Reshaping a nanobody against a Helicobacter DUF4156 protein

The target, a DUF4156 domain-containing protein from Helicobacter: MGSYIKYAISACSSGLLAITLSGCFGSEPPKPQPKPKPEFKPSSLDEKARGITIASSKPYNCKIVGESEGYEEAGNTRGATKQKMRQGAINQLKNESVHAIAEGQKVMIAIGKEEMKCRVKEQVVVGEGKKKQVQVKYNEVDCTTWDPIPENAVILSYRIYGDLYDCGAK

The starting binder, a nanobody: QVQLQESGGGLVQPGGSLRLSCAASGDISILEAMGWYRQSPGKQRELVATITSTGRTFHVYSVKGRFTISRENAKNAWYLQMNSLKPEDTGVYYCHARSFSGRSSWGQGTQVTVSS

A model of the two together, with the target as the first chain:
Amino acid sequence: MGSYIKYAISACSSGLLAITLSGCFGSEPPKPQPKPKPEFKPSSLDEKARGITIASSKPYNCKIVGESEGYEEAGNTRGATKQKMRQGAINQLKNESVHAIAEGQKVMIAIGKEEMKCRVKEQVVVGEGKKKQVQVKYNEVDCTTWDPIPENAVILSYRIYGDLYDCGAK
Amino acid sequence: QVQLQESGGGLVQPGGSLRLSCAASGDISILEAMGWYRQSPGKQRELVATITSTGRTFHVYSVKGRFTISRENAKNAWYLQMNSLKPEDTGVYYCHARSFSGRSSWGQGTQVTVSS
Repeated sequence: MGSYIKYAISACSSGLLAITLSGCFGSEPPKPQPKPKPEFKPSSLDEKARGITIASSKPYNCKIVGESEGYEEAGNTRGATKQKMRQGAINQLKNESVHAIAEGQKVMIAIGKEEMKCRVKEQVVVGEGKKKQVQVKYNEVDCTTWDPIPENAVILSYRIYGDLYDCGAK
Repeated sequence: QVQLQESGGGLVQPGGSLRLSCAASGDISILEAMGWYRQSPGKQRELVATITSTGRTFHVYSVKGRFTISRENAKNAWYLQMNSLKPEDTGVYYCHARSFSGRSSWGQGTQVTVSS
């Protein structure tokens, strides 16, 4: 009975007919397992921001009209990558820039500073001889230049700054 | 519908200060962003500053550091504090609001004149 607890639950959940009846019974129900974290999805681009473009370089013969920033957090999710986090931050940069321009104004964004924060899990040995112990430490660090992210780290946030340029009607 | 009314414009010497006020009436719960535009003589109307429903602010480069947008939710109002005024700041200042649906509302404008 105890050795089949996982199997019995699986058999019950399948909804199999007449032949599987014996697999559902046990002396104690299993403890609920923690739900897995949802998969990270980048923040989406607002419809109002669709006309805002990212310049490949500082635009020539354009007027700088403002600045904005985009911020993305991984939150309580799994599977955030630098690429997904950056895409979400770019979308947020465009979304925020809508509020920094006049209605109908066409702008390009020149991306400036980018910042990525990570939390790193480290194992530190403390003590000497038989008193050695392994402690786990978590540190928040600037990981902007990391690609790929080490397996002992998770991305916390991504921030992008941009300058807004009005290049006139085209 | 939202109705907007400006006040606080006037004549001021260079280096002086003014505070513009915008009072909103109607269903203000629909507003996503509120702000100020201005139109100088011979120029197109331009954005000056925006404040969002979440309190984030944006100022164009020509006024950054000199002008400050703020809002007072209890009074359904937002303000433009204008310091270190320059002759280039002369123009008609319009209160503006944008709803979550993208619809704009405008005030009638208040004259700001910076002259010695």

Numbering runs sequentially along each chain, not by an antibody scheme. The site includes a target helix carrying Glu96, His99 and Ala100, and a strand running through Ile64, Glu67 and Glu69. The nanobody meets it with its three binding loops, CDR1 to CDR3, and part of its framework.

All structures and effects here are computed predictions of the interface, not measurements. Each design is made from the best so far, called the parent, and compared with it.

If p.Arg56Ser is tested, it should come out behind the parent. Arg56, in CDR2, forms salt bridges with the target's Glu69 and Glu96. With serine there is no reliable docking, perhaps because nothing in this starting arrangement makes up for the lost contacts. Arginine stays.

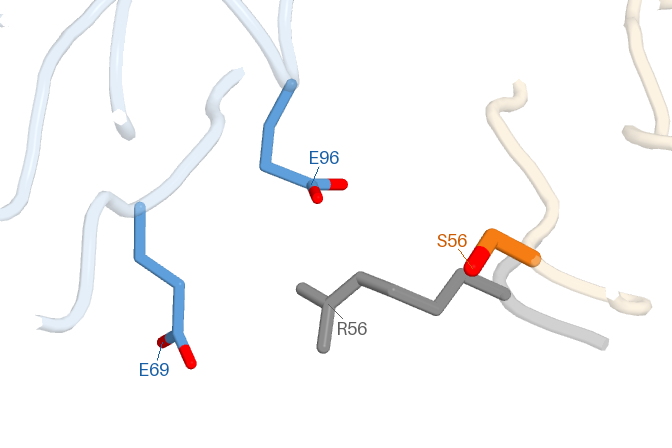
The p.Arg56Ser replacement by the target's Glu69 and Glu96, with the old side chain gray, the new one orange and target residues blue. Dashes in these pictures mark polar contacts in a single prediction; the text counts only contacts that most of the models share.

The predicted effect of p.Ala33Ile on affinity is beneficial. Ala33, in CDR1, only grazes the target's His99, while the larger isoleucine rests against it, plausibly filling a gap. The binder's Arg98 loses its hydrogen bond to that histidine, but its Phe58 gains the target's Gly66 and Leu164. This becomes the parent.

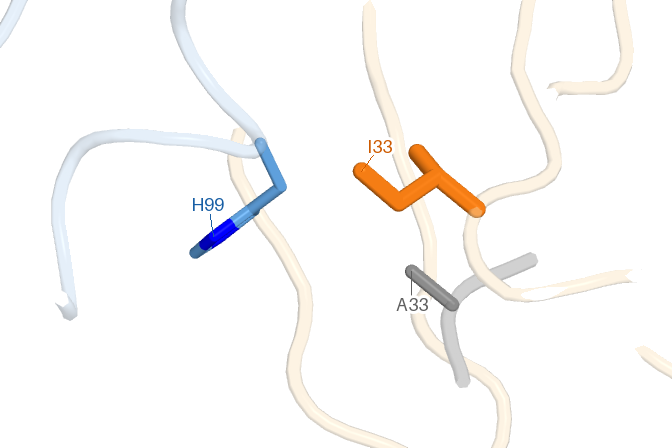
Close-up of p.Ala33Ile with the target's His99.

Next is p.Thr50Val, probably far looser than the parent. Thr50, in CDR2, lies against the target's His99 and hydrogen-bonds to its backbone. Valine has nearly the same shape but no hydroxyl, and the modelled complex becomes uncertain. That points to the hydroxyl, and threonine is kept.

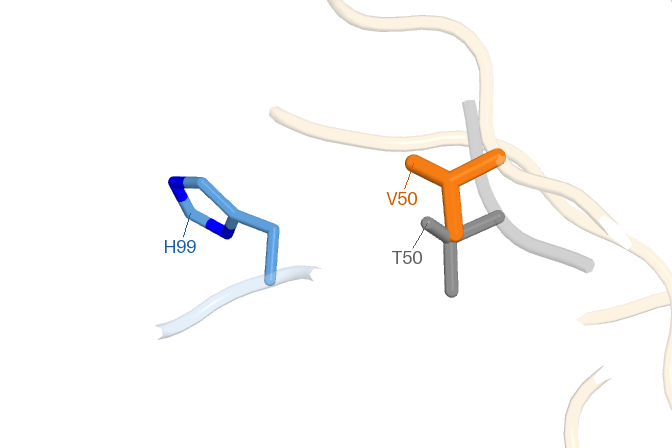
Close-up of p.Thr50Val with the target's His99.

Predicted binding after p.Glu32Gln is much worse than the parent's. Glu32, in CDR1, makes a salt bridge with the target's Lys48. Glutamine keeps the size but drops the charge, and no convincing binding position emerges. This arrangement seems to rely on the charge pair, so Glu32 stays.

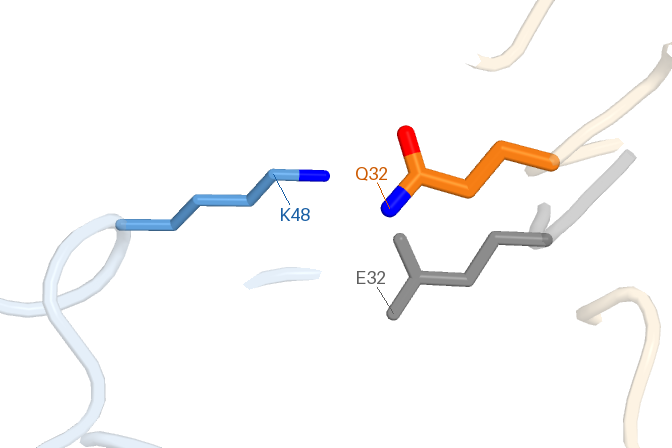
Close-up of p.Glu32Gln with the target's Lys48.

The thing to know about p.Phe58Tyr + p.Ser104Thr is that it is expected to weaken the interaction greatly. Phe58, in CDR2, touches the target's Gly66, His99, Ala100 and Leu164, while Ser104, in CDR3, hydrogen-bonds to the target's Glu103. An added hydroxyl on the ring or methyl on the serine could crowd these contacts. The placement is too doubtful to say which, and both are dropped.

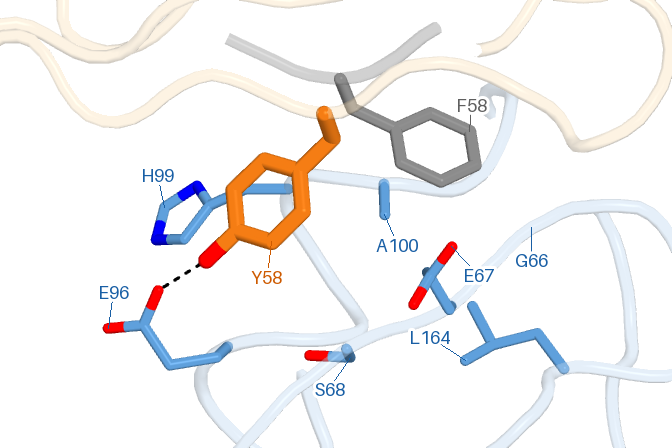
The p.Phe58Tyr replacement near target residues including Gly66, His99, Ala100 and Leu164.

Versus the parent, p.Glu32Ser + p.Thr52Ala is predicted to bind far worse. The first replacement removes the salt bridge to the target's Lys48, and the second trims a CDR2 side chain that leans on the target's His99. No dependable complex results. Given the glutamine design, the lost charge may suffice to explain this, leaving Thr52's role open. Neither is kept.

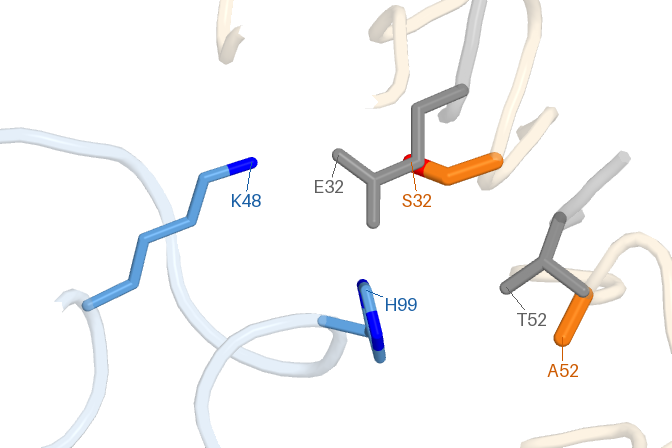
Close-up of p.Glu32Ser + p.Thr52Ala with the target's Lys48 and His99.

If p.Arg56Lys + p.Arg98Lys is tested, it should come out ahead of the parent. Lys56 keeps arginine's packing and salt bridge with the target's Glu96, and Lys98, in CDR3, keeps a salt bridge with the target's Glu103. The binder's His96 loses a hydrogen bond to that glutamate. These contacts do not explain the gain, and both lysines go forward without separate credit.

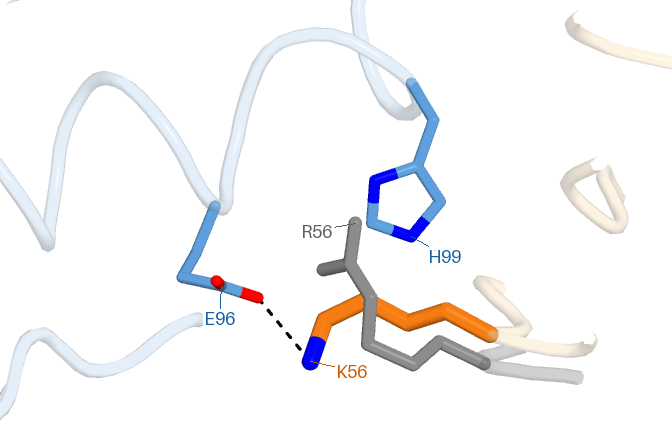
The p.Arg56Lys replacement with the target's Glu96 and His99.

For p.Lys56Leu, the computed effect on affinity is favorable. Leucine gives up the salt bridge to the target's Glu96 but still packs against it, and adds Glu69, Gly70 and Tyr71 on the strand. The nanobody shifts. Its Thr57 now hydrogen-bonds to the target's Glu69, including backbone to backbone, while its Glu32 leaves the target's Lys48 and its Tyr37 loses hold too. A closer fit along the strand apparently outweighs those losses, and this is the new parent.

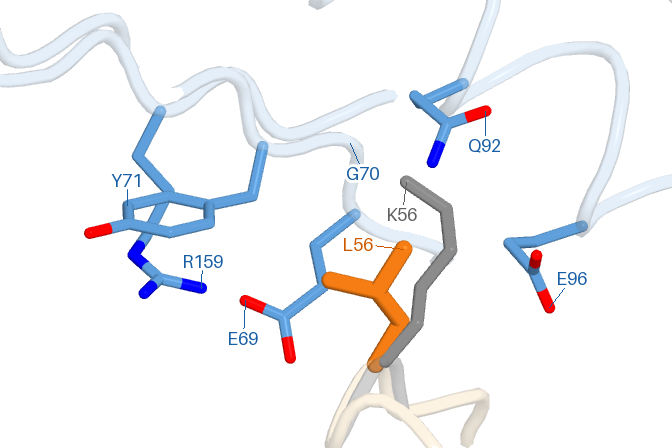
The p.Lys56Leu replacement near the target's Glu69, Gly70, Tyr71 and Glu96, with the old binder laid onto the new pose.

Then comes p.Phe58His, probably much looser than the parent. Phe58 now spans the target's strand from Val65 to Ser68, along with Ala100 and Leu164. Histidine is smaller and more polar, likely a poor match for this partly greasy surface, and its complex cannot be placed with confidence. Phenylalanine stays.

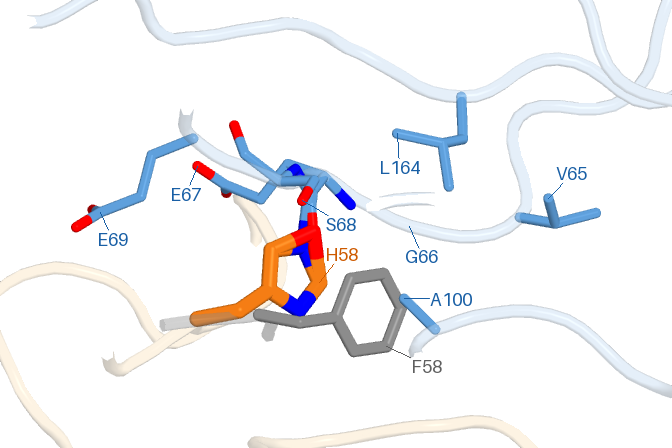
Close-up of p.Phe58His near target residues including Val65 to Glu69, Ala100 and Leu164.

Binding after p.Phe58Thr is also modelled as far worse than the parent's. Threonine removes the ring altogether and yields no trustworthy docking. A short side chain presumably cannot reach both the target's strand and Ala100 on its helix, so the parent stands.

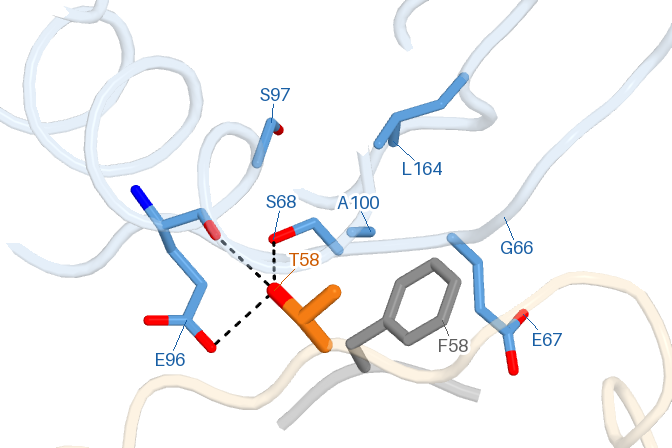
Close-up of p.Phe58Thr near target residues including Gly66, Glu67, Ala100 and Leu164.

The thing about p.Ile33Leu is that it should strengthen the interaction. Both isomers pack against the target's His99, but with leucine the binder's neighboring Glu32 does so too. Moving the branch point outward may let CDR1 settle more comfortably on the histidine. Leucine is carried forward.

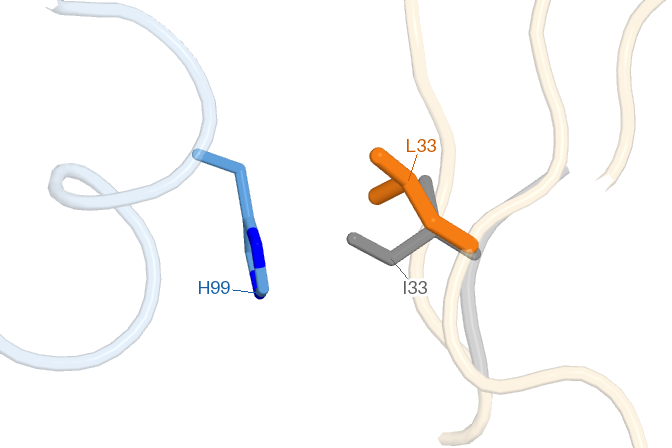
Close-up of p.Ile33Leu with the target's His99.

Against the parent, p.Thr57Leu + p.Lys98Arg is expected to bind far worse. Thr57, in CDR2, hydrogen-bonds to the target's Glu69 through both backbone and side chain, and leucine cannot supply the side-chain bond. Lys98 has no consistent partner by now. The new complex is too uncertain to assign blame, and the pair is discarded.

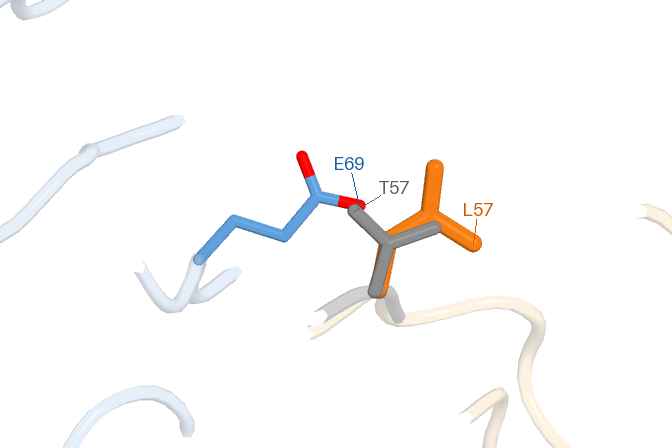
The p.Thr57Leu replacement with the target's Glu69.

If p.Phe58Thr is tested again, now with Leu33 in place, it should fall far behind the parent. The ring's contacts with the target's Val65, Gly66, Glu67, Ala100 and Leu164 give way to no clear binding mode. The change in CDR1 does not appear to make the ring dispensable, and Phe58 remains.

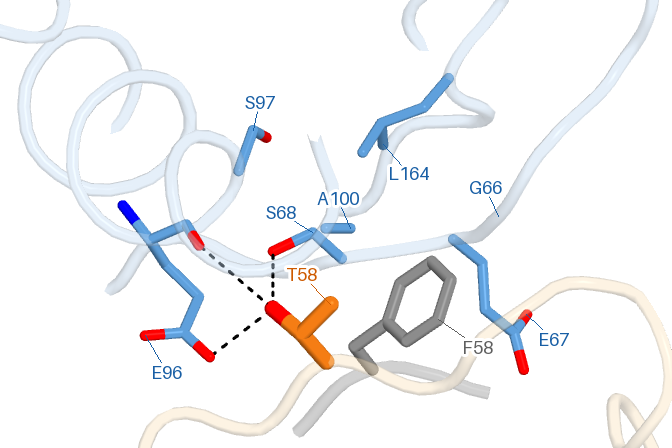
The repeated p.Phe58Thr replacement near target residues including Gly66, Glu67, Ala100 and Leu164.

The predicted effect of p.Leu56Ser + p.Thr57Leu is beneficial. Ser56 trades leucine's packing on the strand for a hydrogen bond to the backbone of the target's Tyr71, and still touches Glu96. Leu57 keeps the backbone pairing with the target's Glu69 and lies against that residue. The binder's Thr50 gains a hydrogen bond to the target's Glu96, though its Glu32 leaves His99 and ends up near the like-charged Asp46 of the target.

Both replacements appeared earlier in designs that fared worse, with different neighbors. They may suit each other, with leucine taking over packing that serine gives up, but neither is isolated here. The pair becomes the parent.

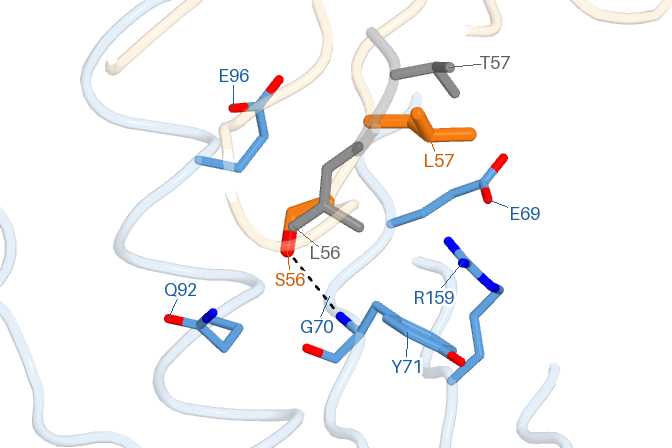
Close-up of p.Leu56Ser + p.Thr57Leu near target residues including Glu69, Tyr71 and Glu96.

Next is p.Ser56Asn, probably far looser than the parent. Asparagine keeps the contacts with the target's Tyr71 backbone and Glu96, and adds a hydrogen bond and packing with Gln92. The only loss is the binder's Thr52 touching that glutamate. The contacts do not account for so large a drop. Serine stays.

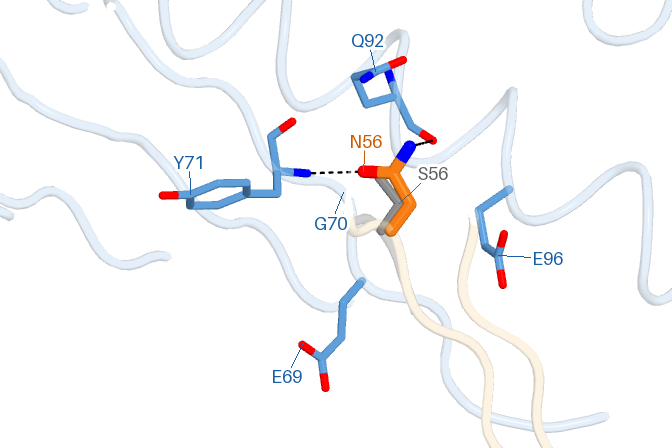
Close-up of p.Ser56Asn near target residues including Tyr71, Gln92 and Glu96.

Computed binding after p.Glu32Val + p.Ser56Ala is much worse than the parent's. Valine removes a possible repulsion from the target's Asp46, while alanine removes the hydroxyl that bonds to the target's Tyr71 backbone. No credible docking remains. The lost bond is a plausible cause, but valine could contribute, and both are dropped.

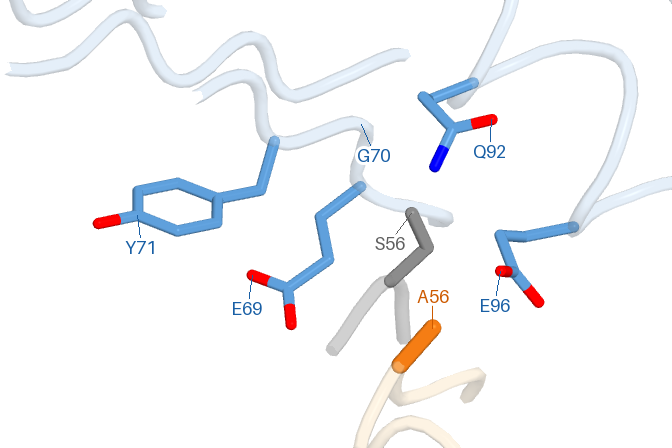
The p.Ser56Ala replacement near target residues including Glu69, Tyr71 and Glu96.

What matters about p.Ile51Asn is that it is predicted to weaken the interaction sharply. Ile51, in CDR2, only brushes the target's Glu96, and asparagine makes no lasting contact, so the interface explains little. This position usually faces a nanobody's core, where a polar residue might unsettle the loop. Isoleucine is kept.

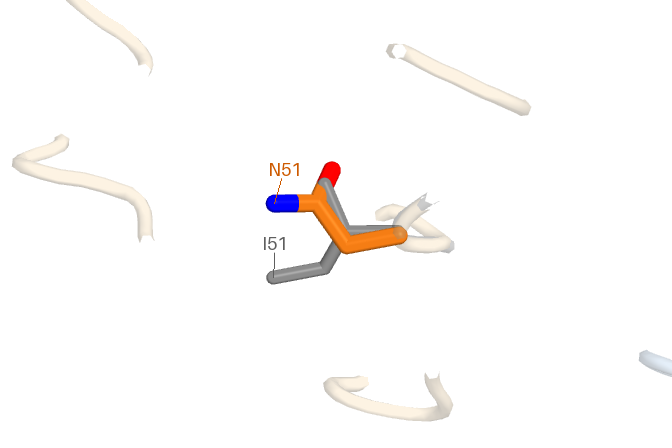
Close-up of p.Ile51Asn, with no target residue near enough to draw.

Versus the parent, p.Leu33Lys is expected to bind worse. Lysine exchanges packing on the target's His99 for a salt bridge with Glu96. Nearby contacts reshuffle: the binder's Leu47 and Phe58 pick up that histidine but lose the target's Ala100 and Val65, respectively. The charge pair seems not to repay the lost nonpolar fit, and leucine stays.

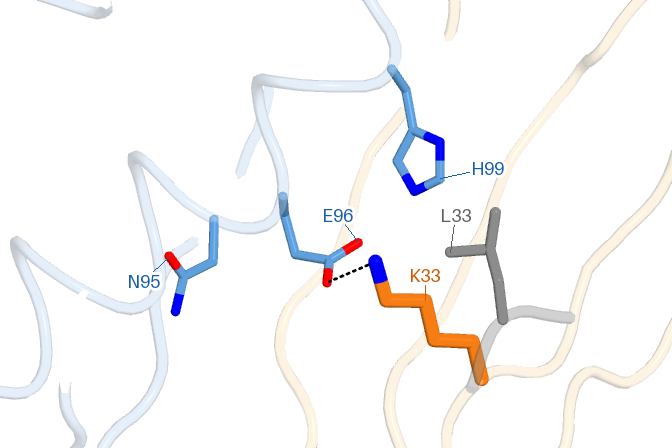
Close-up of p.Leu33Lys with the target's Asn95, Glu96 and His99.

The best design overall is the one made by p.Leu56Ser + p.Thr57Leu. It differs from the start by p.Ala33Leu + p.Arg56Ser + p.Thr57Leu + p.Arg98Lys, has a confidently modelled interface and is predicted to bind far better.

Its sequence: QVQLQESGGGLVQPGGSLRLSCAASGDISILELMGWYRQSPGKQRELVATITSTGSLFHVYSVKGRFTISRENAKNAWYLQMNSLKPEDTGVYYCHAKSFSGRSSWGQGTQVTVSS

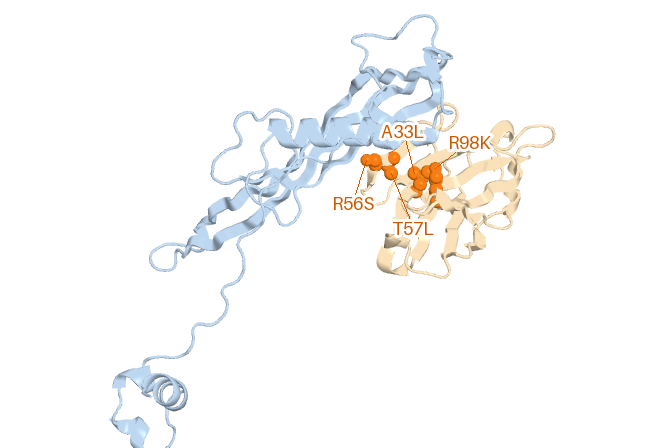
The final complex, with the target pale blue, the binder pale orange and side chains that differ from the start as orange spheres.

The predictions favor a binder that lays CDR2 and the adjoining framework along the target's strand. The backbones of binder residues Leu57, His59 and Tyr61 pair with the target's Glu69, Glu67 and Val65, while the binder's Lys64 forms salt bridges with the target's Glu67 and Asp163. Binder position 58 wants phenylalanine, spanning strand and helix. Position 33 wants a sizeable nonpolar residue, best of all leucine, against the target's His99. Position 50 favors a hydroxyl, which ends up bonded to the target's Glu96. At 56 and 57, serine and leucine do best together, supplying a bond to the target's Tyr71 backbone and packing on Glu69.

The predictions discourage histidine or threonine at 58, valine at 50, asparagine at 51 or 56, and lysine at 33. No design that replaces the binder's Glu32 improves, though its final role is unclear. Although this site is acidic, the models tend to favor close packing and backbone pairing over an extra salt bridge to the target's Glu96.